The binder covers a stretch of a NUDIX hydrolase from Acidimicrobiales that takes in a helix, neighbouring strands and a loop rich in acidic residues. All structures here are computed, and each change in binding is a prediction rather than a measurement.

Target: MVEAEMCDPDGGVHARDVVRHPGAVSILPLHDDGTVTLVRQYRVAPDGDLLEIPAGKADRNDEDPVDLALRELAEEVGLAASSCVRLAGFYLSPGYSDEWHETFLATGLSEVPTEFDGVEERHMDLVRLGLTDAVEAVASGGIVDAKTIIALLATERRGPGARST

Starting design, a three-helix minibinder: SLLDRPNSPEALALERRYSQAVEEASRRASGLSPAERRLAMNAAAAEVYPTMTDDEKRFIRAFVRRERRLRQ

In silico complex, binder last:
Amino acid sequence: MVEAEMCDPDGGVHARDVVRHPGAVSILPLHDDGTVTLVRQYRVAPDGDLLEIPAGKADRNDEDPVDLALRELAEEVGLAASSCVRLAGFYLSPGYSDEWHETFLATGLSEVPTEFDGVEERHMDLVRLGLTDAVEAVASGGIVDAKTIIALLATERRGPGARST
Amino acid sequence: SLLDRPNSPEALALERRYSQAVEEASRRASGLSPAERRLAMNAAAAEVYPTMTDDEKRFIRAFVRRERRLRQ
């Protein structure tokens, strides 16, 4: 119920306790050397740091999901991609929220300026590791964020020979 | 440091070099989808930004942050 940003305190609807959410996108940056970049982000509800892919909230400005995903990648991580493909769309927790999420794969990565003065301003760590190691972390419980799990497993399923954009 | 001298000729020339590249890419892509325009703008940024020194990169990051605030 209490998502830290619940816009509707209780909805006023007894039989339909639903958190309304504008939706979000996330994007897995896959480097040419087979590594991915994740962010280590503190989350209030689990009260701890999670390894996650970069993500951005759709804030109702009618923004195209791919444009939003690419913008968030540049702003949060300082990466531009020459290719961005959709991996999946899904409800994160439909039992209580209508949040719709789309996750993307970014390849052909290059350095660009972040919107904030580096990662230190956001108090986030960037973590770079092999795609195989990241997928193993899903299995071992080192990665427990749903959108990140989905993006990693969907990317692994594509494989090197299935990587078409 | 360029952050200490933001109105120096060197700082202003760097701002122009960066912003002109990105704005030109945006203009060439004006009839394309938002995603395609973003790709073009990011490609222009990616051609210029990695060639900069660390001092120049710090300055450009501050410039981009300021520019976003002004659009809000």

Binder helix 2 runs from the target helix (V66, D67, L70) past strand residue A80 to E111 and V112. Helices 1 and 3 meet target P113 in the loop. Mutations always refer to the binder, and each round alters the working design, the best so far.

## Round 1: A45V/Y49W

In helix 2, A45 rests on target V112, and Y49 on target E111, V112 and P113. Does A45V/Y49W affect binding?

It seems to: predicted binding weakens sharply, and no reliable pose emerges. Both side chains grow beside V112, which may crowd a close fit.

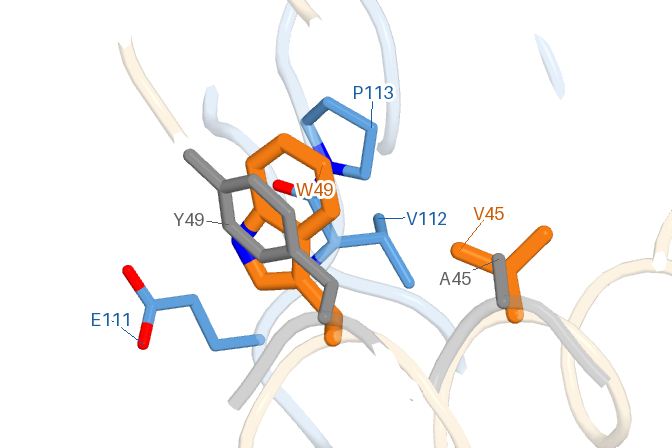
Y49W and A45V near target E111, V112 and P113, with old side chains gray, new ones orange and target residues blue. The close-ups each come from a single predicted structure, whose polar contacts are dashed; the text counts only contacts that most of the models share.

## Round 2: A35G/Y49I

A35, in helix 2, touches target V66, while Y49 spans target E111 to P113. How does A35G/Y49I change binding?

It severely erodes predicted binding, leaving the placement uncertain. Glycine removes a methyl group and can loosen a helix, and isoleucine lacks tyrosine's flat ring. Either could be responsible.

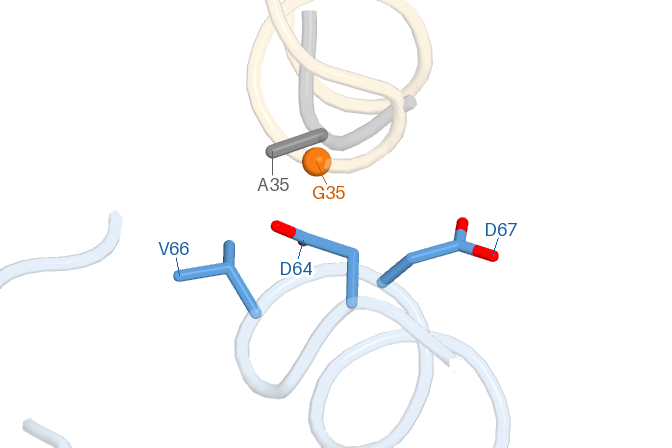
A35G near target D64, V66 and D67.

## Round 3: N42I/A46V/V64L

In helix 2, N42 meets target A80, and A46 grazes target A80 and S110 to V112. V64, in helix 3, touches target P113. Is N42I/A46V/V64L an upgrade?

No, it is a large predicted downgrade, without a trustworthy pose. Extra hydrocarbon may not fit where the chains already lie close.

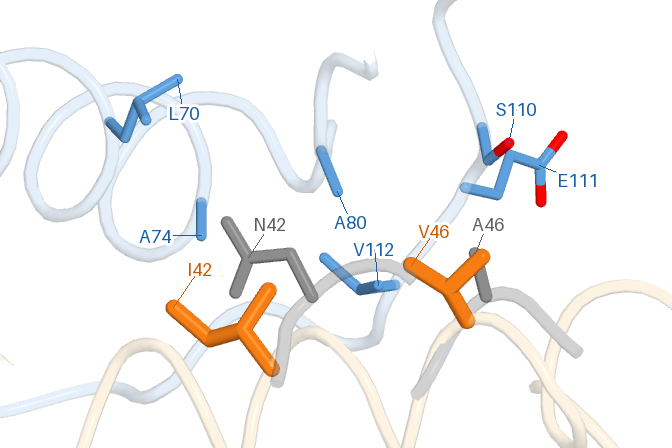
N42I and A46V near target A80, E111 and V112.

## Round 4: N42Y/P50A/K57R

N42 sits against target A80. P50, in helix 2, touches target E111, which forms a salt bridge with K57 in helix 3. Does N42Y/P50A/K57R affect binding?

It seems to: modelled binding falls steeply. Y42 reaches target R71, A74 and A80, and R57 keeps the bridge, but A50 makes no lasting contact. Binder P34 also loses target D64, and A45 loses target V112. The bulky ring may be levering helix 2 away.

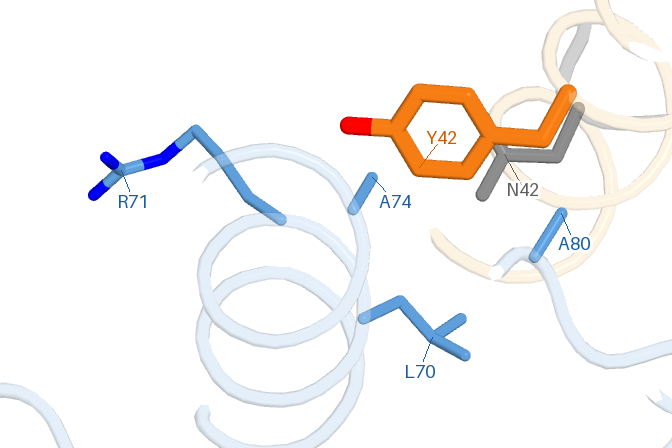
N42Y near target L70, R71, A74 and A80.

## Round 5: R38Q/L39W

In helix 2, R38 bridges to target D67 and lies against target L70 and the like-charged R71. L39 also touches that leucine. What does R38Q/L39W do to binding?

It greatly erodes predicted binding, and the model cannot settle on a pose. Neutral glutamine cannot make the salt bridge, and tryptophan may be too wide.

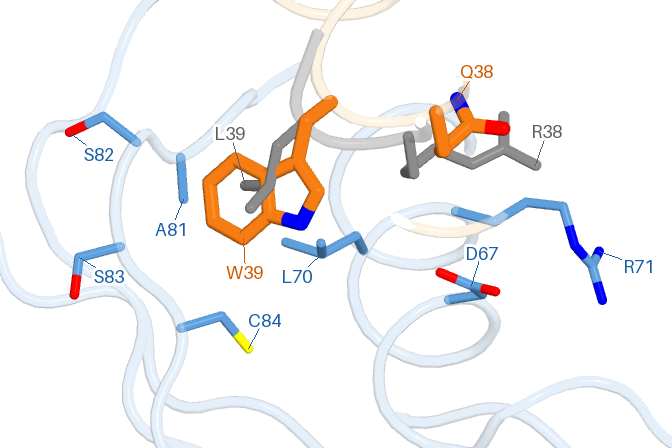
L39W and R38Q near target D67, L70, R71 and S83.

## Round 6: L39M/R58E/L70R

L39 packs against target L70. The binder's own R58 and L70, in helix 3, have no regular target partners. Is L39M/R58E/L70R an upgrade?

Yes, it is a predicted upgrade and becomes the working design. M39 keeps target L70 and adds strand residues S83 and C84, while binder R65 gains a bridge to target D117. Methionine's flexible reach is a plausible cause, though E58 and R70, still without contacts, could help indirectly.

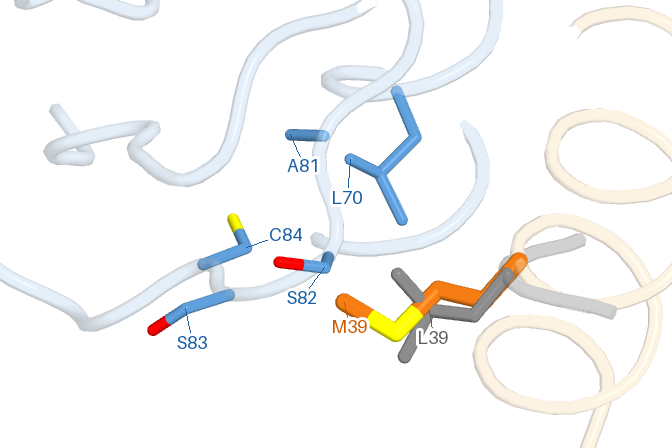
L39M near target L70, S83 and C84.

## Round 7: A35Y/P50H/R65H

A35 touches target V66 and P50 touches target E111. R65, in helix 3, lies along target E115 and bridges to D117. Does A35Y/P50H/R65H affect binding?

It seems to: computed binding is much weaker, with no dependable pose. Tyrosine may overfill alanine's space, and the shorter, mostly neutral histidine is a poor substitute for R65.

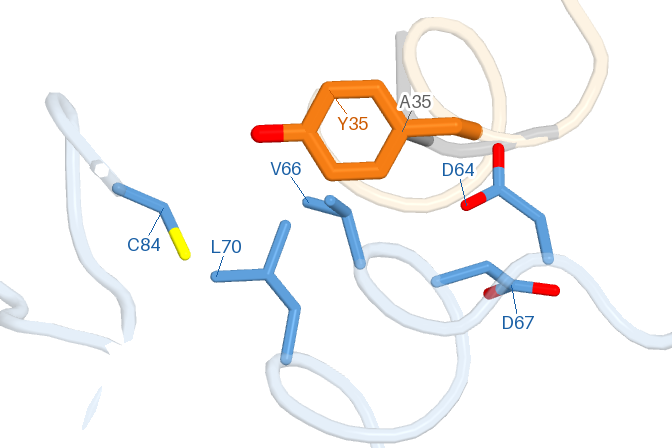
A35Y near target D64, V66 and D67.

## Round 8: A35L/R38K

A35 contacts target V66, and R38 holds target D67, L70 and R71. How does A35L/R38K change binding?

It erodes predicted binding heavily. L35 now meets target D67, and K38 bridges to target E115 instead. Binder R65 gains hydrogen bonds to the target loop, but P34 loses target D64 and D67, and M39 loses target S83. Helix 2 appears to slip, at a cost the new bonds do not repay.

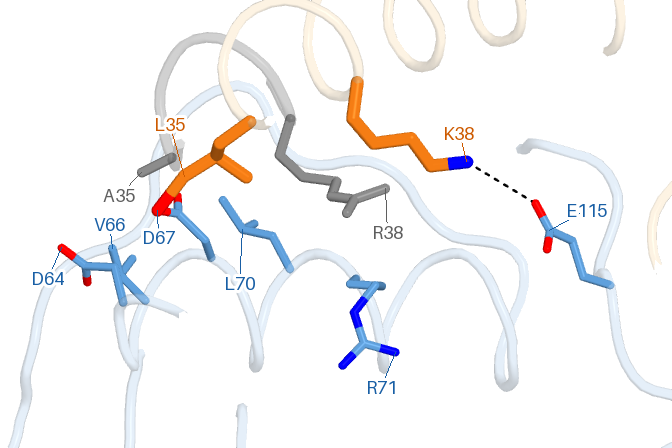
R38K and A35L near target V66, D67 and E115.

## Round 9: M39E/N42R

M39 lies on target L70, S83 and C84, and N42 on target A80. Is M39E/N42R an upgrade?

No, it is a steep predicted downgrade, and the pose is unresolved. Both charges would land by nonpolar side chains, where shedding water is probably costly.

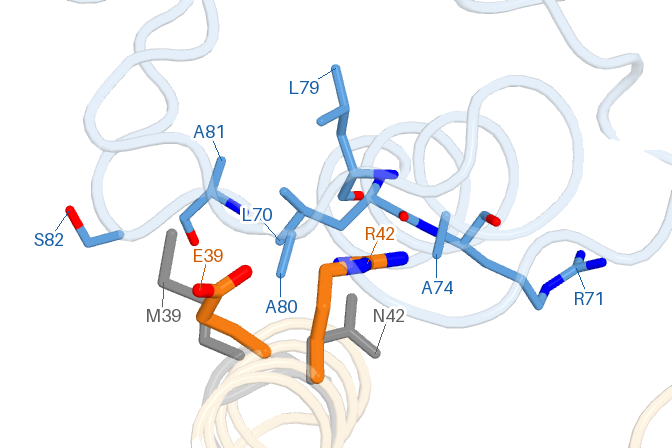
N42R and M39E near target L70, R71 and A80.

## Round 10: M39D/R65T

M39 covers target L70 and the adjacent strand, while R65 engages target E115 and D117. Does M39D/R65T affect binding?

It seems to: predicted binding drops far, with no convincing placement. Aspartate puts charge against a leucine, and threonine is short and neutral, so both contacts probably suffer.

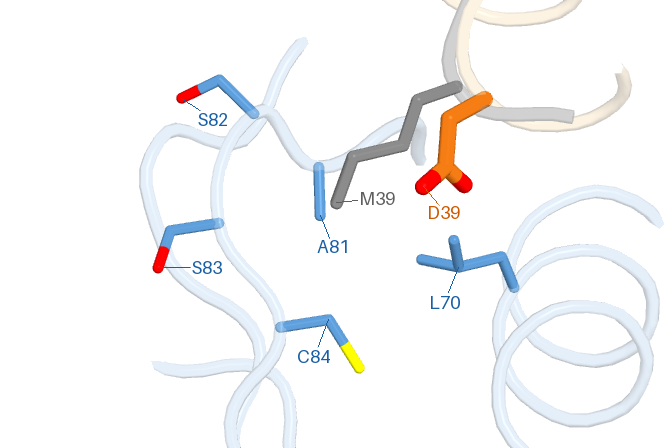
M39D near target L70, S83 and C84.

## Round 11: Y49V/R65K

Y49 covers target E111 to P113, and R65 pairs with target D117. What does Y49V/R65K do to binding?

It sharply erodes modelled binding, and no firm pose results. Lysine keeps the charge, though not arginine's broad hydrogen-bonding tip. Valine offers much less surface than tyrosine and may explain the loss alone.

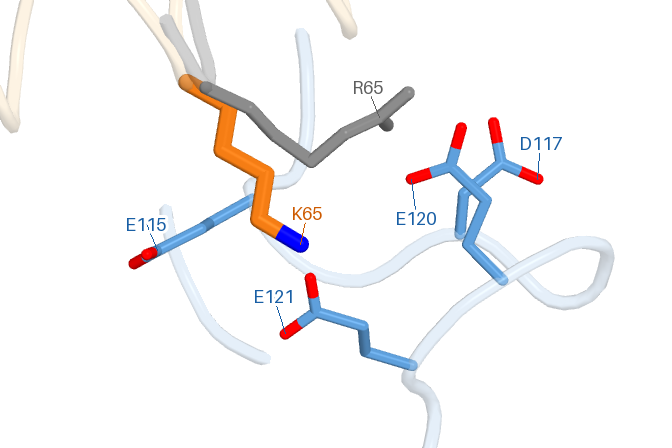
R65K near target E115, D117 and E121.

## Round 12: A35E/R61K

A35 sits on target V66. R61, in helix 3, lies against target P113 and bridges to D117. Is A35E/R61K an upgrade?

No, it is a major predicted downgrade, lacking a credible pose. Glutamate brings bulk and negative charge near target D64 and D67, which may repel it. Lysine's share is unclear.

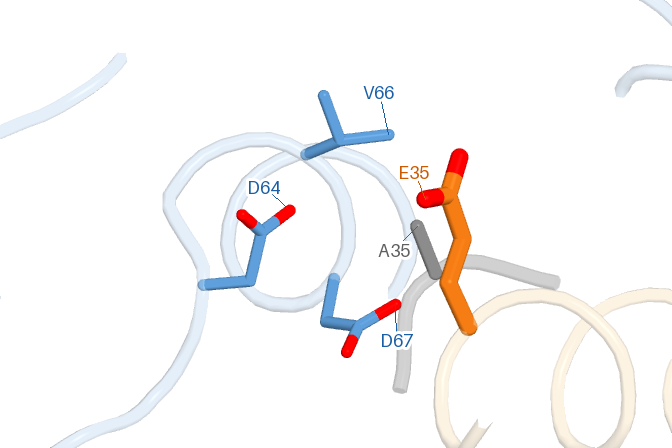
A35E near target D64, V66 and D67.

## Round 13: D54E/F59Y

D54 and F59 sit in helix 3, neither in sustained contact with the target. Does D54E/F59Y affect binding?

It seems to: predicted binding improves, and both mutations join the working design. Neither new residue engages the target, and binder R61 loses its bridge to target D117. The contacts do not explain the gain, though a steadier helix might.

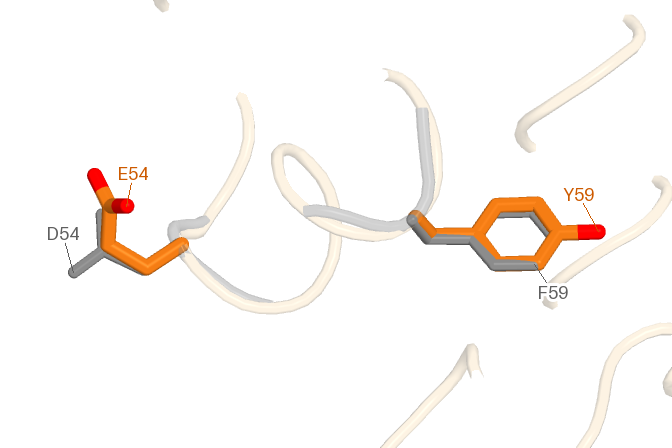
D54E and F59Y, with no target residue near enough to draw.

## Round 14: A45L/R61Q/R68Y

A45 touches target V112, and R61 now touches target P113 and T114. R68, in helix 3, bridges to target E115. How does A45L/R61Q/R68Y change binding?

It strongly erodes predicted binding, leaving the pose in doubt. Two positive charges vanish beside an acidic loop, and leucine may crowd position 45, as suspected for valine.

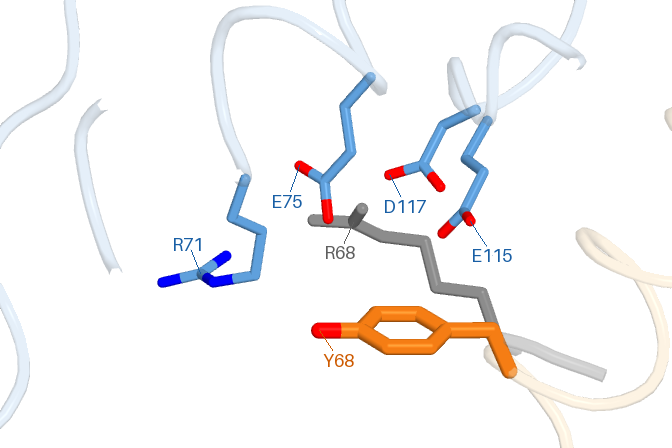
R68Y near target R71, E75, E115 and D117.

## Round 15: P50S/E56Q

P50 rests against target E111, while E56, in helix 3, has no consistent target partner. Is P50S/E56Q an upgrade?

Yes, it is a predicted upgrade and is carried forward. Neither new residue holds a target contact. Binder N42 gains a hydrogen bond to the backbone of target L70, and R68 loses its bridge to target E115. Helix 2 may settle differently, or less negative charge may suit this acidic surface. Losing proline's contact is tolerated here, so it probably was not the main trouble in round 4.

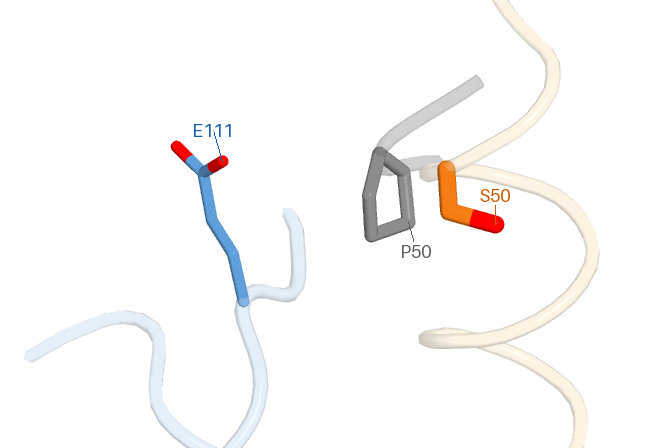
P50S near target E111.

## Round 16: Y18P/A46I/R71K

Y18, in helix 1, touches target P113, and A46 skims target A80 and S110 to V112. Binder R71, in helix 3, bridges to target E115 near the like-charged R60. Does Y18P/A46I/R71K affect binding?

It seems to: predicted binding weakens greatly, with no reliable pose. Proline removes the ring and probably disrupts helix 1, while isoleucine may crowd position 46.

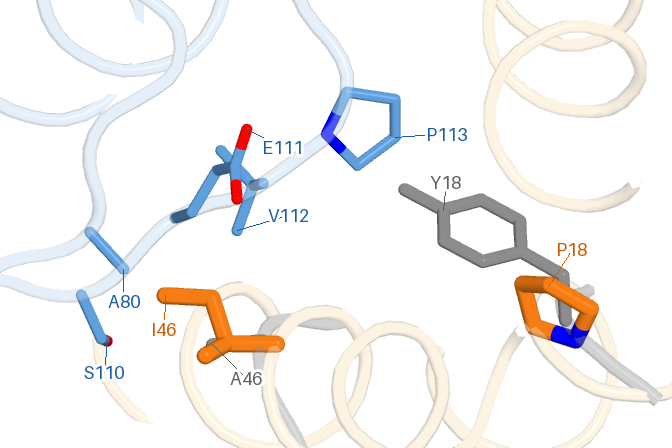
A46I and Y18P near target A80, V112 and P113.

## What the target favors

The best design comes from round 15 and carries L39M/P50S/D54E/E56Q/R58E/F59Y/L70R. It is predicted to bind far better than the start, with a confidently modelled interface.

Final design: SLLDRPNSPEALALERRYSQAVEEASRRASGLSPAERRMAMNAAAAEVYSTMTEDQKEYIRAFVRRERRRRQ

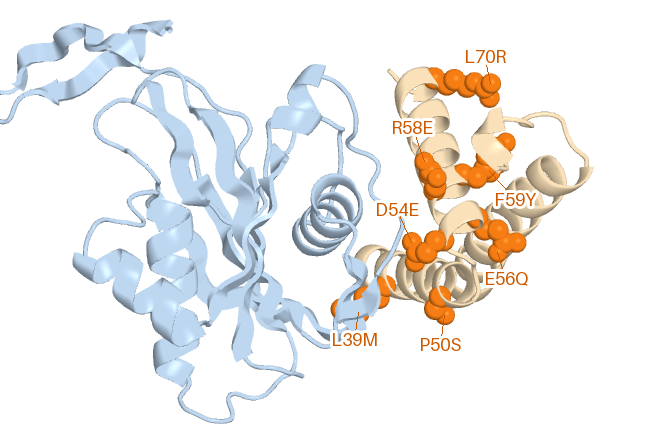
The final complex, with the target pale blue, the binder pale orange and side chains changed from the start as orange spheres.

Every round changes several residues, so preferences at single positions are inferences. Along binder helix 2, the predictions favor alanine at 35 against target V66 and arginine at 38 for target D67. They favor flexible, nonpolar methionine at 39 across target L70 and S82 to C84, and compact, polar asparagine at 42 by the L70 backbone. Positions 45 and 46 appear best kept small.

Target P113 gathers the binder's Y18, Y49, I60, R61 and V64, a cluster of aromatic rings and hydrocarbon chains. The surrounding target acids take positive partners: binder K57 pairs with E111, R65 with D117, R68 with E121 and R71 with E115.

The predictions argue against added bulk at binder positions 35, 42, 45 and 46, glycine at 35, acids at 35 or 39, and replacing Y49 or the interface arginines. They favor keeping those contacts and making modest changes around them, since most retained mutations make no direct contact with the target.